# Side-chain swaps in a minibinder against a TnsA endonuclease N-terminal domain-containing protein

The starting design was a 64-residue minibinder directed at a bacterial TnsA endonuclease N-terminal domain-containing protein.

Target: MVINFFAEQCQSQTNQIKFGICDDPSPSKHPAYIDKENSHKWIAIVENNQGIAVVFTAIDNCIEILRPDGKMSSRCDCMLTYDSKIIFVELKERNYKNSEWIEDGDRQLRKTIEVFKHNYDLTDYKSKKAYIANRKKPHFQYSHKERMQKFRNDTGVRLSIENIIRIP

Starting binder: MARRRRSLRVRVFDPTPKREREVFRLLRRQARQIAPGARVRESRRYGERADGRPYVVLRVTFYA

Modelled complex:
Amino acid sequence: MVINFFAEQCQSQTNQIKFGICDDPSPSKHPAYIDKENSHKWIAIVENNQGIAVVFTAIDNCIEILRPDGKMSSRCDCMLTYDSKIIFVELKERNYKNSEWIEDGDRQLRKTIEVFKHNYDLTDYKSKKAYIANRKKPHFQYSHKERMQKFRNDTGVRLSIENIIRIP
Amino acid sequence: MARRRRSLRVRVFDPTPKREREVFRLLRRQARQIAPGARVRESRRYGERADGRPYVVLRVTFYA
């Protein structure tokens, strides 16, 4: 199946020093978006201290990814691209005590990366990162060394569990 | 004026004209953001993987 992750209608761009990534609350079916003005809405915070030009691509609710049975595939919310670098982002607003939101985010990111790799050569990017960003757990202290190692070994992408994304 | 040759590339599997256009549009946008007003050169290189799957490497080159 041919999936166009670079569809222009799903893209926006910014060079702001600091901006947020937002997702409207349920039952909204709108894509994730970037925001520069309303920090109280930001689920993930992007720190772009050098003002690098960043392309934001909405994935969930914008790029259609179907399973062989015709049902919607699990997928992350968005990705950021700049220079020869790519960051996949999953947004969470969960206040669970357990790690369920981490396992869910891990699965959503892995599925998105798998589909991306089927269509493009991910090794062309000099830096490949993924974030599970939970607004409710901005400074979550969780040992994820084994998860990060396995995620990188399985996908070639470095996972972070943090709501602050630092560019470069 | 310290200008460096820069290159951005994406390899696309099972390419179509539409997918190639969308990728070049992104690469041109990124090049213009890095070096506003720079002349951008586009190139294509078609190939096949060892398993016979076709691909194209899409590249933009510019000075920044």

All structures and binding effects here are model predictions, and none is an experimental finding.

The binder's first strand ran along target residues N119 to D124, pairing backbones with N119 and D121, while its arginines formed salt bridges with target D83, D121 and D124. Its first helix lay across target V2, F6 and V55 and reached E8, Q11 and Q13. Each round altered the parent, meaning the best design so far, and every swap refers to a binder residue.

## Round 1: Q30→R

Checked in silico, Q30→R looked like a large downgrade. The helix glutamine had only grazed target V55 and T81 to D83. The variant could not be placed with confidence, so no contacts explained the loss.

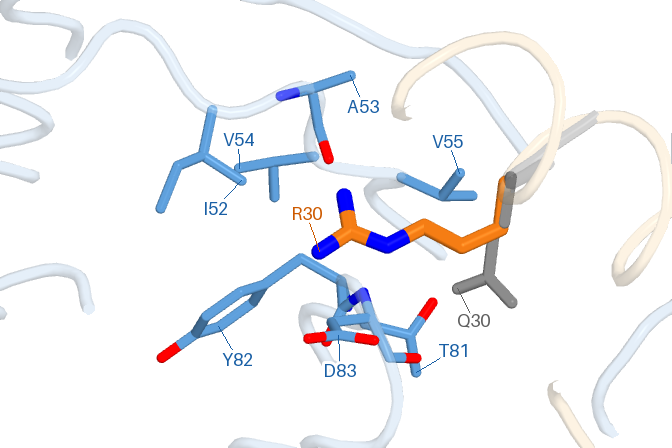
Q30→R laid onto the parent's pose near target V55, T81 and D83, with the old side chain gray, the new one orange and target residues blue. These views use one predicted model apiece and draw its polar contacts as dashes; the text counts only contacts that most of the models share.

## Round 2: Q33→I

The Q33→I variant was predicted to bind less strongly than the parent. Isoleucine, on the helix, rested against target Q13 and A53 but could not make glutamine's hydrogen bond to Q13, which may have contributed.

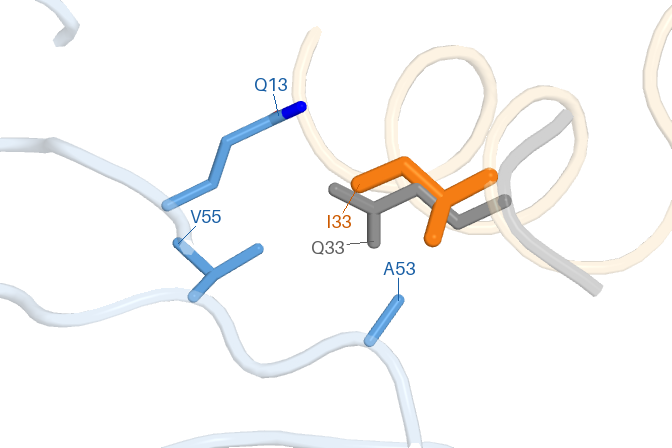
Q33→I beside target Q13, A53 and V55.

## Round 3: S7→D and R25→Y

Introducing S7→D and R25→Y was predicted to lower binding. On the helix, tyrosine still touched target E8 but gave up arginine's salt bridge. On the strand, serine had skimmed target S84, and aspartate found no lasting partner. The lost charge pair was a plausible cause, though neither swap was tried alone.

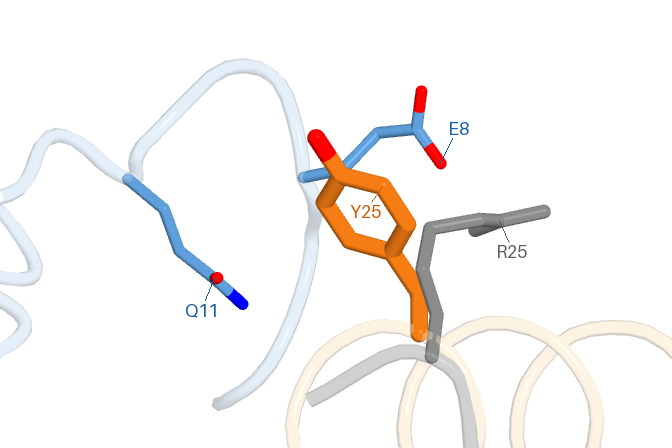
R25→Y beside target E8 and Q11.

## Round 4: R9→P and R11→A

Modelled together, R9→P and R11→A looked like a severe setback, and no reliable pose emerged. These strand arginines had formed salt bridges with target D124 and D121, respectively. Neither replacement carries a charge, and proline may also have distorted the strand.

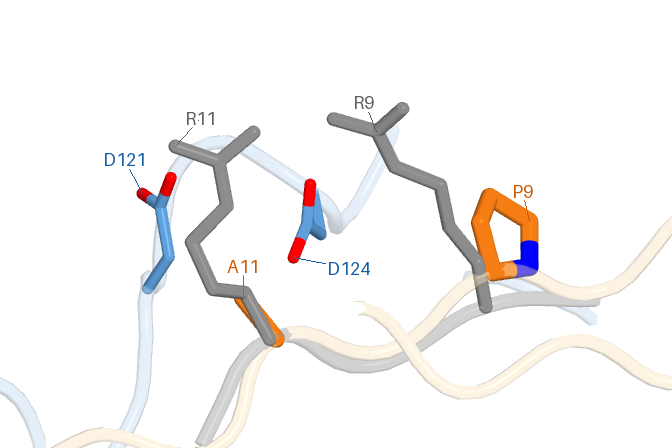
R9→P and R11→A laid onto the parent's pose near target D121 and D124.

## Round 5: V10→I and R19→I

The variant carrying V10→I and R19→I was predicted to bind more strongly and became the parent. On the strand, the larger I10 reached target F6, which valine had scarcely touched. On the helix, I19 gave up arginine's hydrogen bonds to target N119 and settled against V2 and N4. Binder F13 also gained a backbone hydrogen bond to N119. Better nonpolar packing probably helped, but the credit could not be divided.

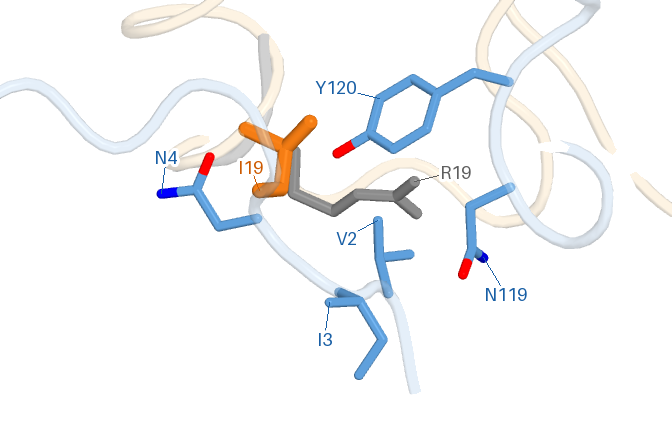
R19→I among target V2, N4, N119 and Y120.

## Round 6: K18→E

Introducing K18→E left predicted binding essentially intact, and the parent stayed. Both side chains merely brushed target N4 from the helix, so charge seemed to matter little there.

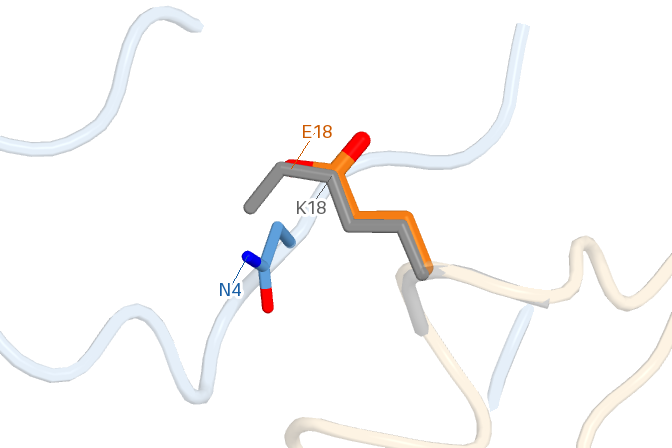
K18→E near target N4.

## Round 7: L26→H

Checked computationally, L26→H looked like a large upgrade and was carried forward. Histidine kept leucine's packing from the helix against target F6 and V55 and added a hydrogen bond to Q11. Its ring apparently suited a site where a nonpolar patch bordered a polar side chain.

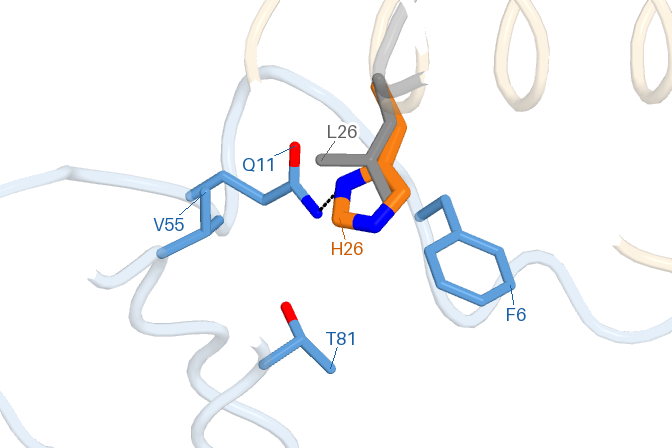
L26→H among target F6, Q11, V55 and T81.

## Round 8: Q30→R

On the new parent, the Q30→R variant was predicted to bind far less strongly. Where glutamine had made only glancing contact, arginine lay against target D83 and hydrogen-bonded to its backbone. These added contacts did not explain the decline.

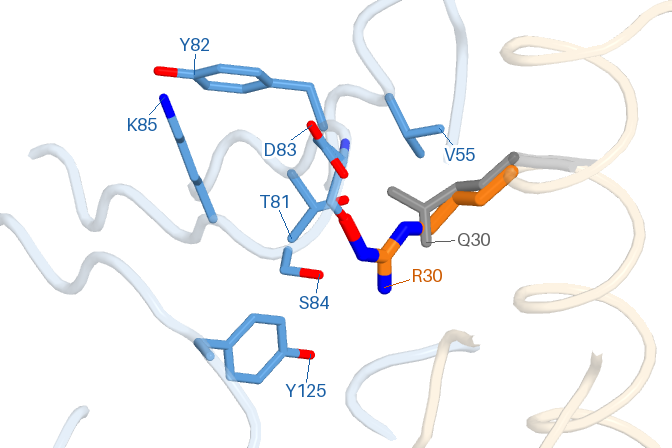
Q30→R near target T81, Y82 and D83.

## Round 9: V12→A and I19→Q

Introducing V12→A and I19→Q lowered predicted binding sharply. A12 still touched target Y120, as valine had. Q19 stayed against target V2 and hydrogen-bonded to the I3 backbone, but lost the packing on N4. New contacts from binder I10 to target Y120 and binder T16 to target V2 evidently did not compensate.

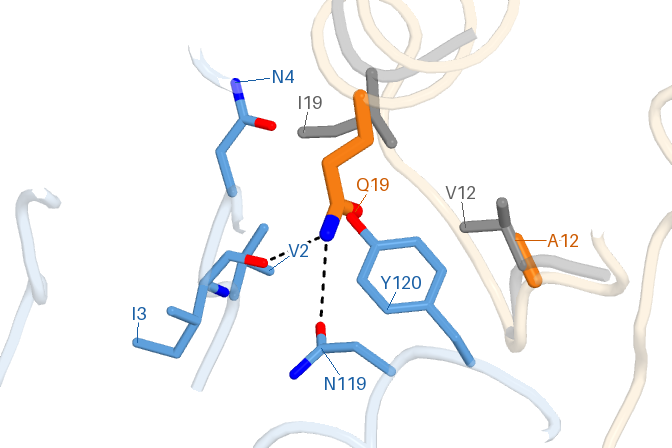
V12→A and I19→Q near target V2, I3, N4 and Y120.

## Round 10: V12→A

Modelled alone, V12→A looked like a wash and was not kept. The smaller strand residue retained the contact with target Y120. This pointed to I19→Q, alone or in combination, as the trouble in round 9, and suggested that position 19 preferred a nonpolar side chain.

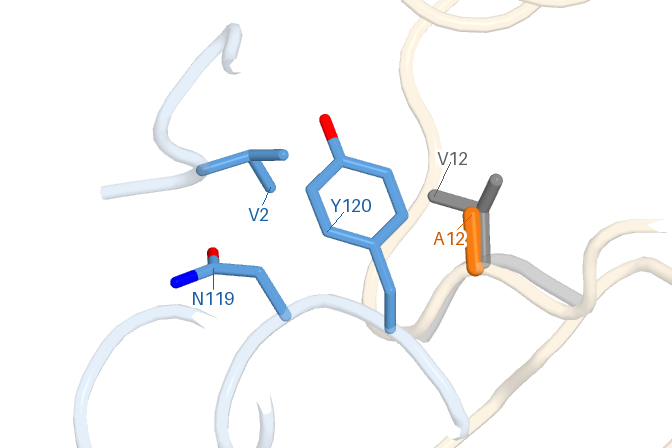
V12→A near target V2, N119 and Y120.

## Round 11: R9→Y and R53→E

The variant with R9→Y and R53→E was predicted to bind far less strongly. Y9 remained against target D124 without the salt bridge. On the third strand, E53 lost arginine's hydrogen bond to the target H118 backbone. Both swaps made the binder less positive, probably a drawback opposite an aspartate-rich surface.

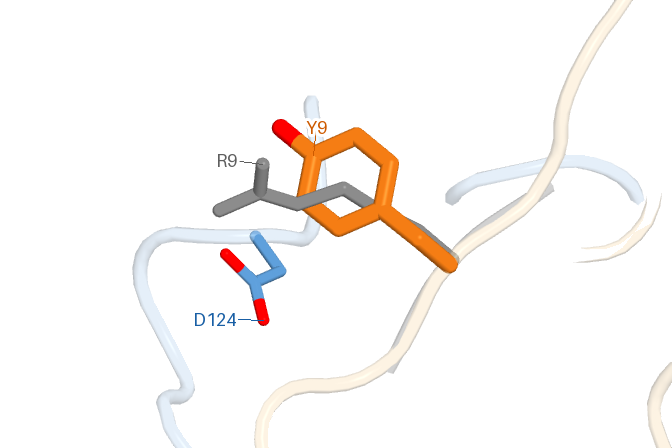
R9→Y beside target D124.

## Round 12: R29→K and R53→H

Introducing R29→K and R53→H left predicted binding about level, so the parent stood. On the helix, lysine kept the hydrogen bond to target Q11 but let go of Q13, while H53 lost hold of target H118. Neither lost interaction appeared essential.

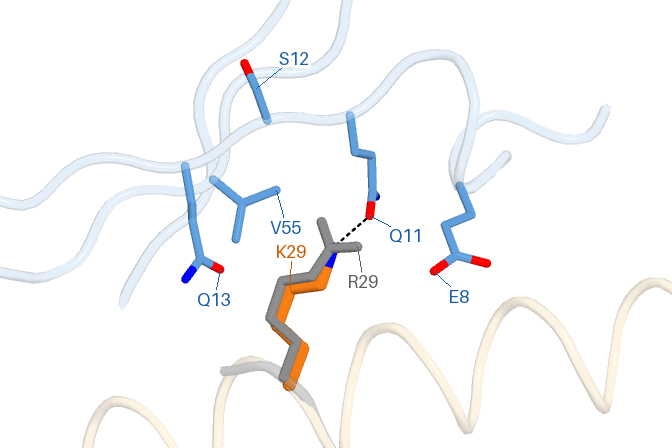
R29→K near target E8, Q11 and Q13.

## Round 13: Q33→L and R53→L

In silico, Q33→L with R53→L looked like an even trade and was not adopted. L33 touched target Q13 and A53 without glutamine's hydrogen bond, and L53 left target H118. Binder Q30 picked up contacts with target T81 and D83, while binder H26 slipped off V55. Losing the Q13 bond was thus tolerable here, so it may not fully explain round 2.

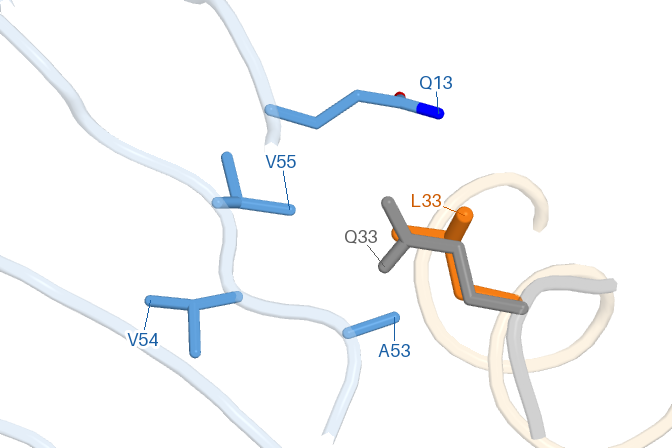
Q33→L beside target Q13, A53 and V55.

## Round 14: R29→A and Q33→G

The variant with R29→A and Q33→G was predicted to bind more strongly and became the parent. The small residues gave up hydrogen bonds to target Q11 and Q13 and were left nearly out of contact, but binder Q30 gained a hydrogen bond to the target T81 backbone. Removing bulk may have let the helix seat better, although neither swap was isolated.

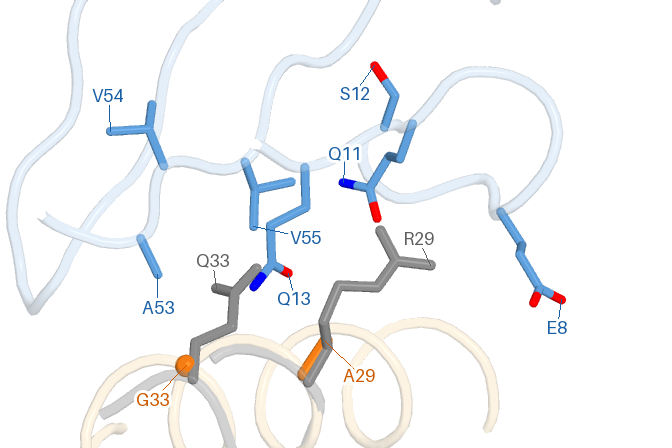
R29→A and Q33→G facing target Q11, Q13 and A53.

## Round 15: R53→V

Introducing R53→V left predicted binding much the same, and arginine stayed. Valine lost the hydrogen bonds to target H118, and binder Q30 lost its bond to target T81. With R53 apparently dispensable, round 11 more likely reflected the loss of R9 or the negative charge of E53.

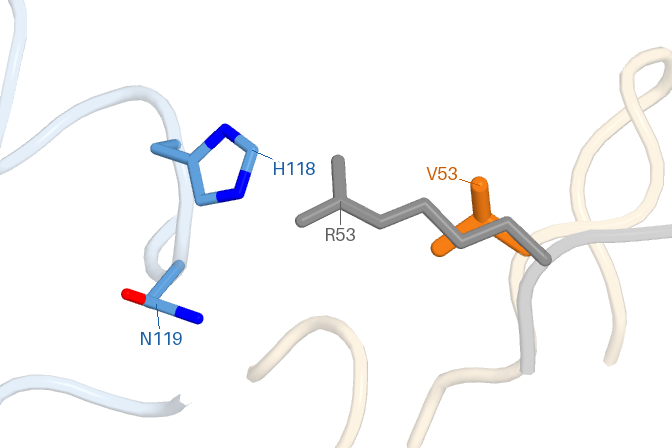
R53→V near target H118 and N119.

## Round 16: E22→D and Q30→R

Modelled as a pair, E22→D and Q30→R made little difference and were not kept. On the helix, D22 retained the hydrogen bond to target N4 and touched F6, but lost the bond to the E8 backbone and sat near that residue's like charge. R30 bonded to the backbone of target D83 instead of T81. Binder I34 reached D83, while binder R11 and F13 lost contacts with target D121. The trimmed helix may have accommodated R30 better than earlier parents had, though the contacts did not establish this.

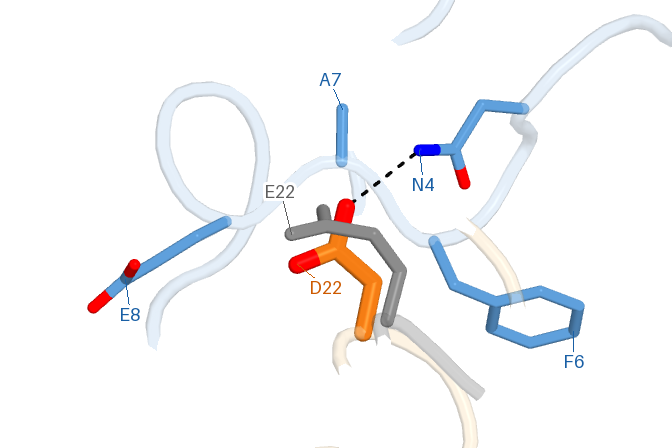
E22→D among target N4, F6 and E8.

## Round 17: F13→Y and D51→S

The variant with F13→Y and D51→S was predicted to bind about as strongly as the parent, which stayed. Tyrosine preserved the backbone pairing with target N119 and the packing along N119 to D121, while loop position 51 remained off the interface. The extra backbone bond to N119 disappeared, as did binder R11's salt bridge and one hydrogen bond from binder R53, at no evident cost.

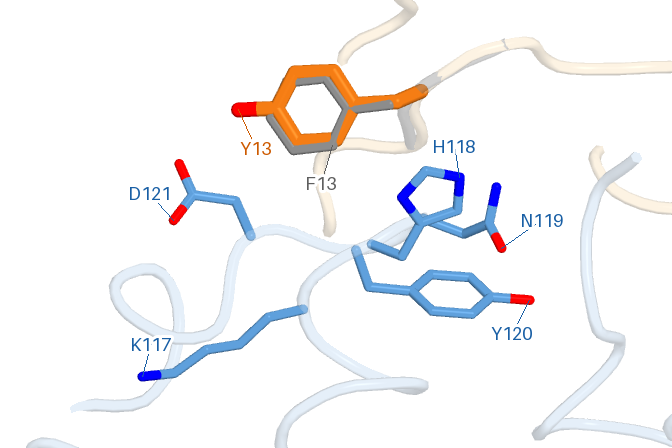
F13→Y along target N119, Y120 and D121.

## Round 18: I10→V and H26→W

Introducing I10→V and H26→W was predicted to lower binding. Both positions still touched target F6, but tryptophan exchanged V55 and the Q11 hydrogen bond for packing and a hydrogen bond at T81. Binder Q30 lost its own bond to T81, binder E22 shifted its packing from target N4 to F6, and binder R6 neared the like-charged target K126. The larger ring may have fitted poorly, although I10→V could have shared the blame.

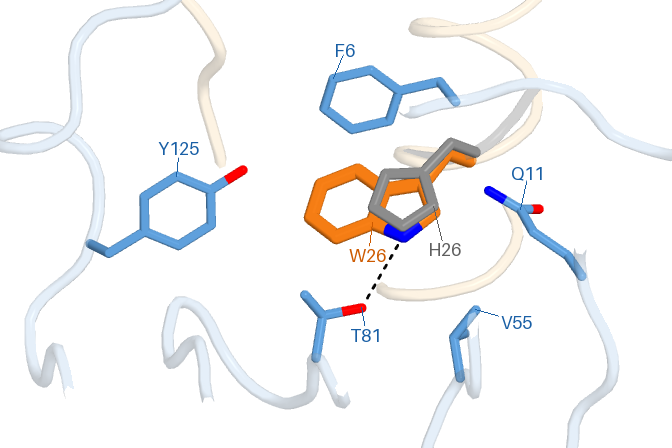
H26→W among target F6, Q11, V55 and T81.

## Round 19: D14→E and E22→D

Checked in silico, D14→E with E22→D looked neutral, and the parent stood. Loop position 14 barely reached the target with either acid. D22 again kept the hydrogen bond to target N4 and traded the E8 backbone bond for contact with F6, while binder I34 touched target D83. Either acid seemed adequate at position 22.

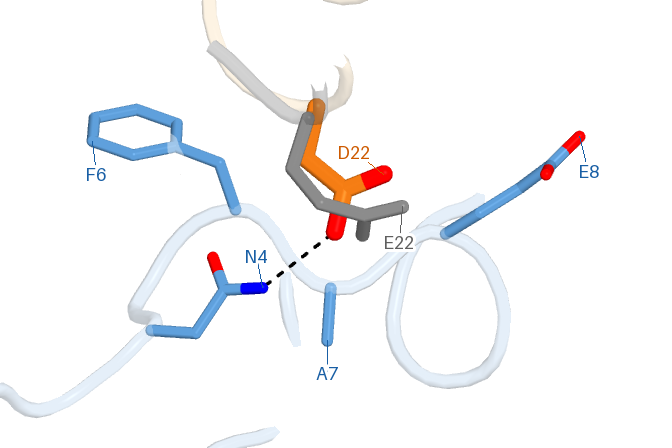
E22→D beside target N4, F6, A7 and E8.

## The final design

The best design came from round 14 and carried V10→I, R19→I, L26→H, R29→A and Q33→G. It was predicted to bind far better than the start, with a confidently modelled interface.

Final binder: MARRRRSLRIRVFDPTPKIEREVFRHLRAQARGIAPGARVRESRRYGERADGRPYVVLRVTFYA

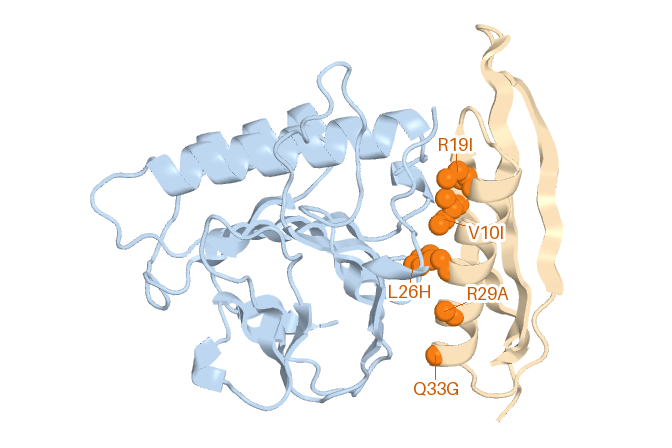
The final complex, with the target pale blue, the binder pale orange and the side chains that differ from the start as orange spheres.

## What the target wants from a binder

The predictions favored a binder strand paired with target N119 and D121, with an aromatic residue at position 13 and arginines at 9 and 11 facing target D124 and D121. Around target V2, N4 and F6, they favored isoleucines at binder positions 10 and 19. The clearest single gain came from histidine at 26, which covered target F6 and V55 while hydrogen-bonding to Q11. The best design also had an acid at 22 for target N4, arginine at 25 for target E8, and small residues at 29 and 33. Binder positions 12, 18 and 53 tolerated some change.

The predictions disfavored isoleucine at 33, and arginine at 30 while the long side chains at 29 and 33 remained. Paired swaps also argued, less directly, against removing R9 or R25 and against glutamine at 19, tryptophan at 26 or glutamate at 53.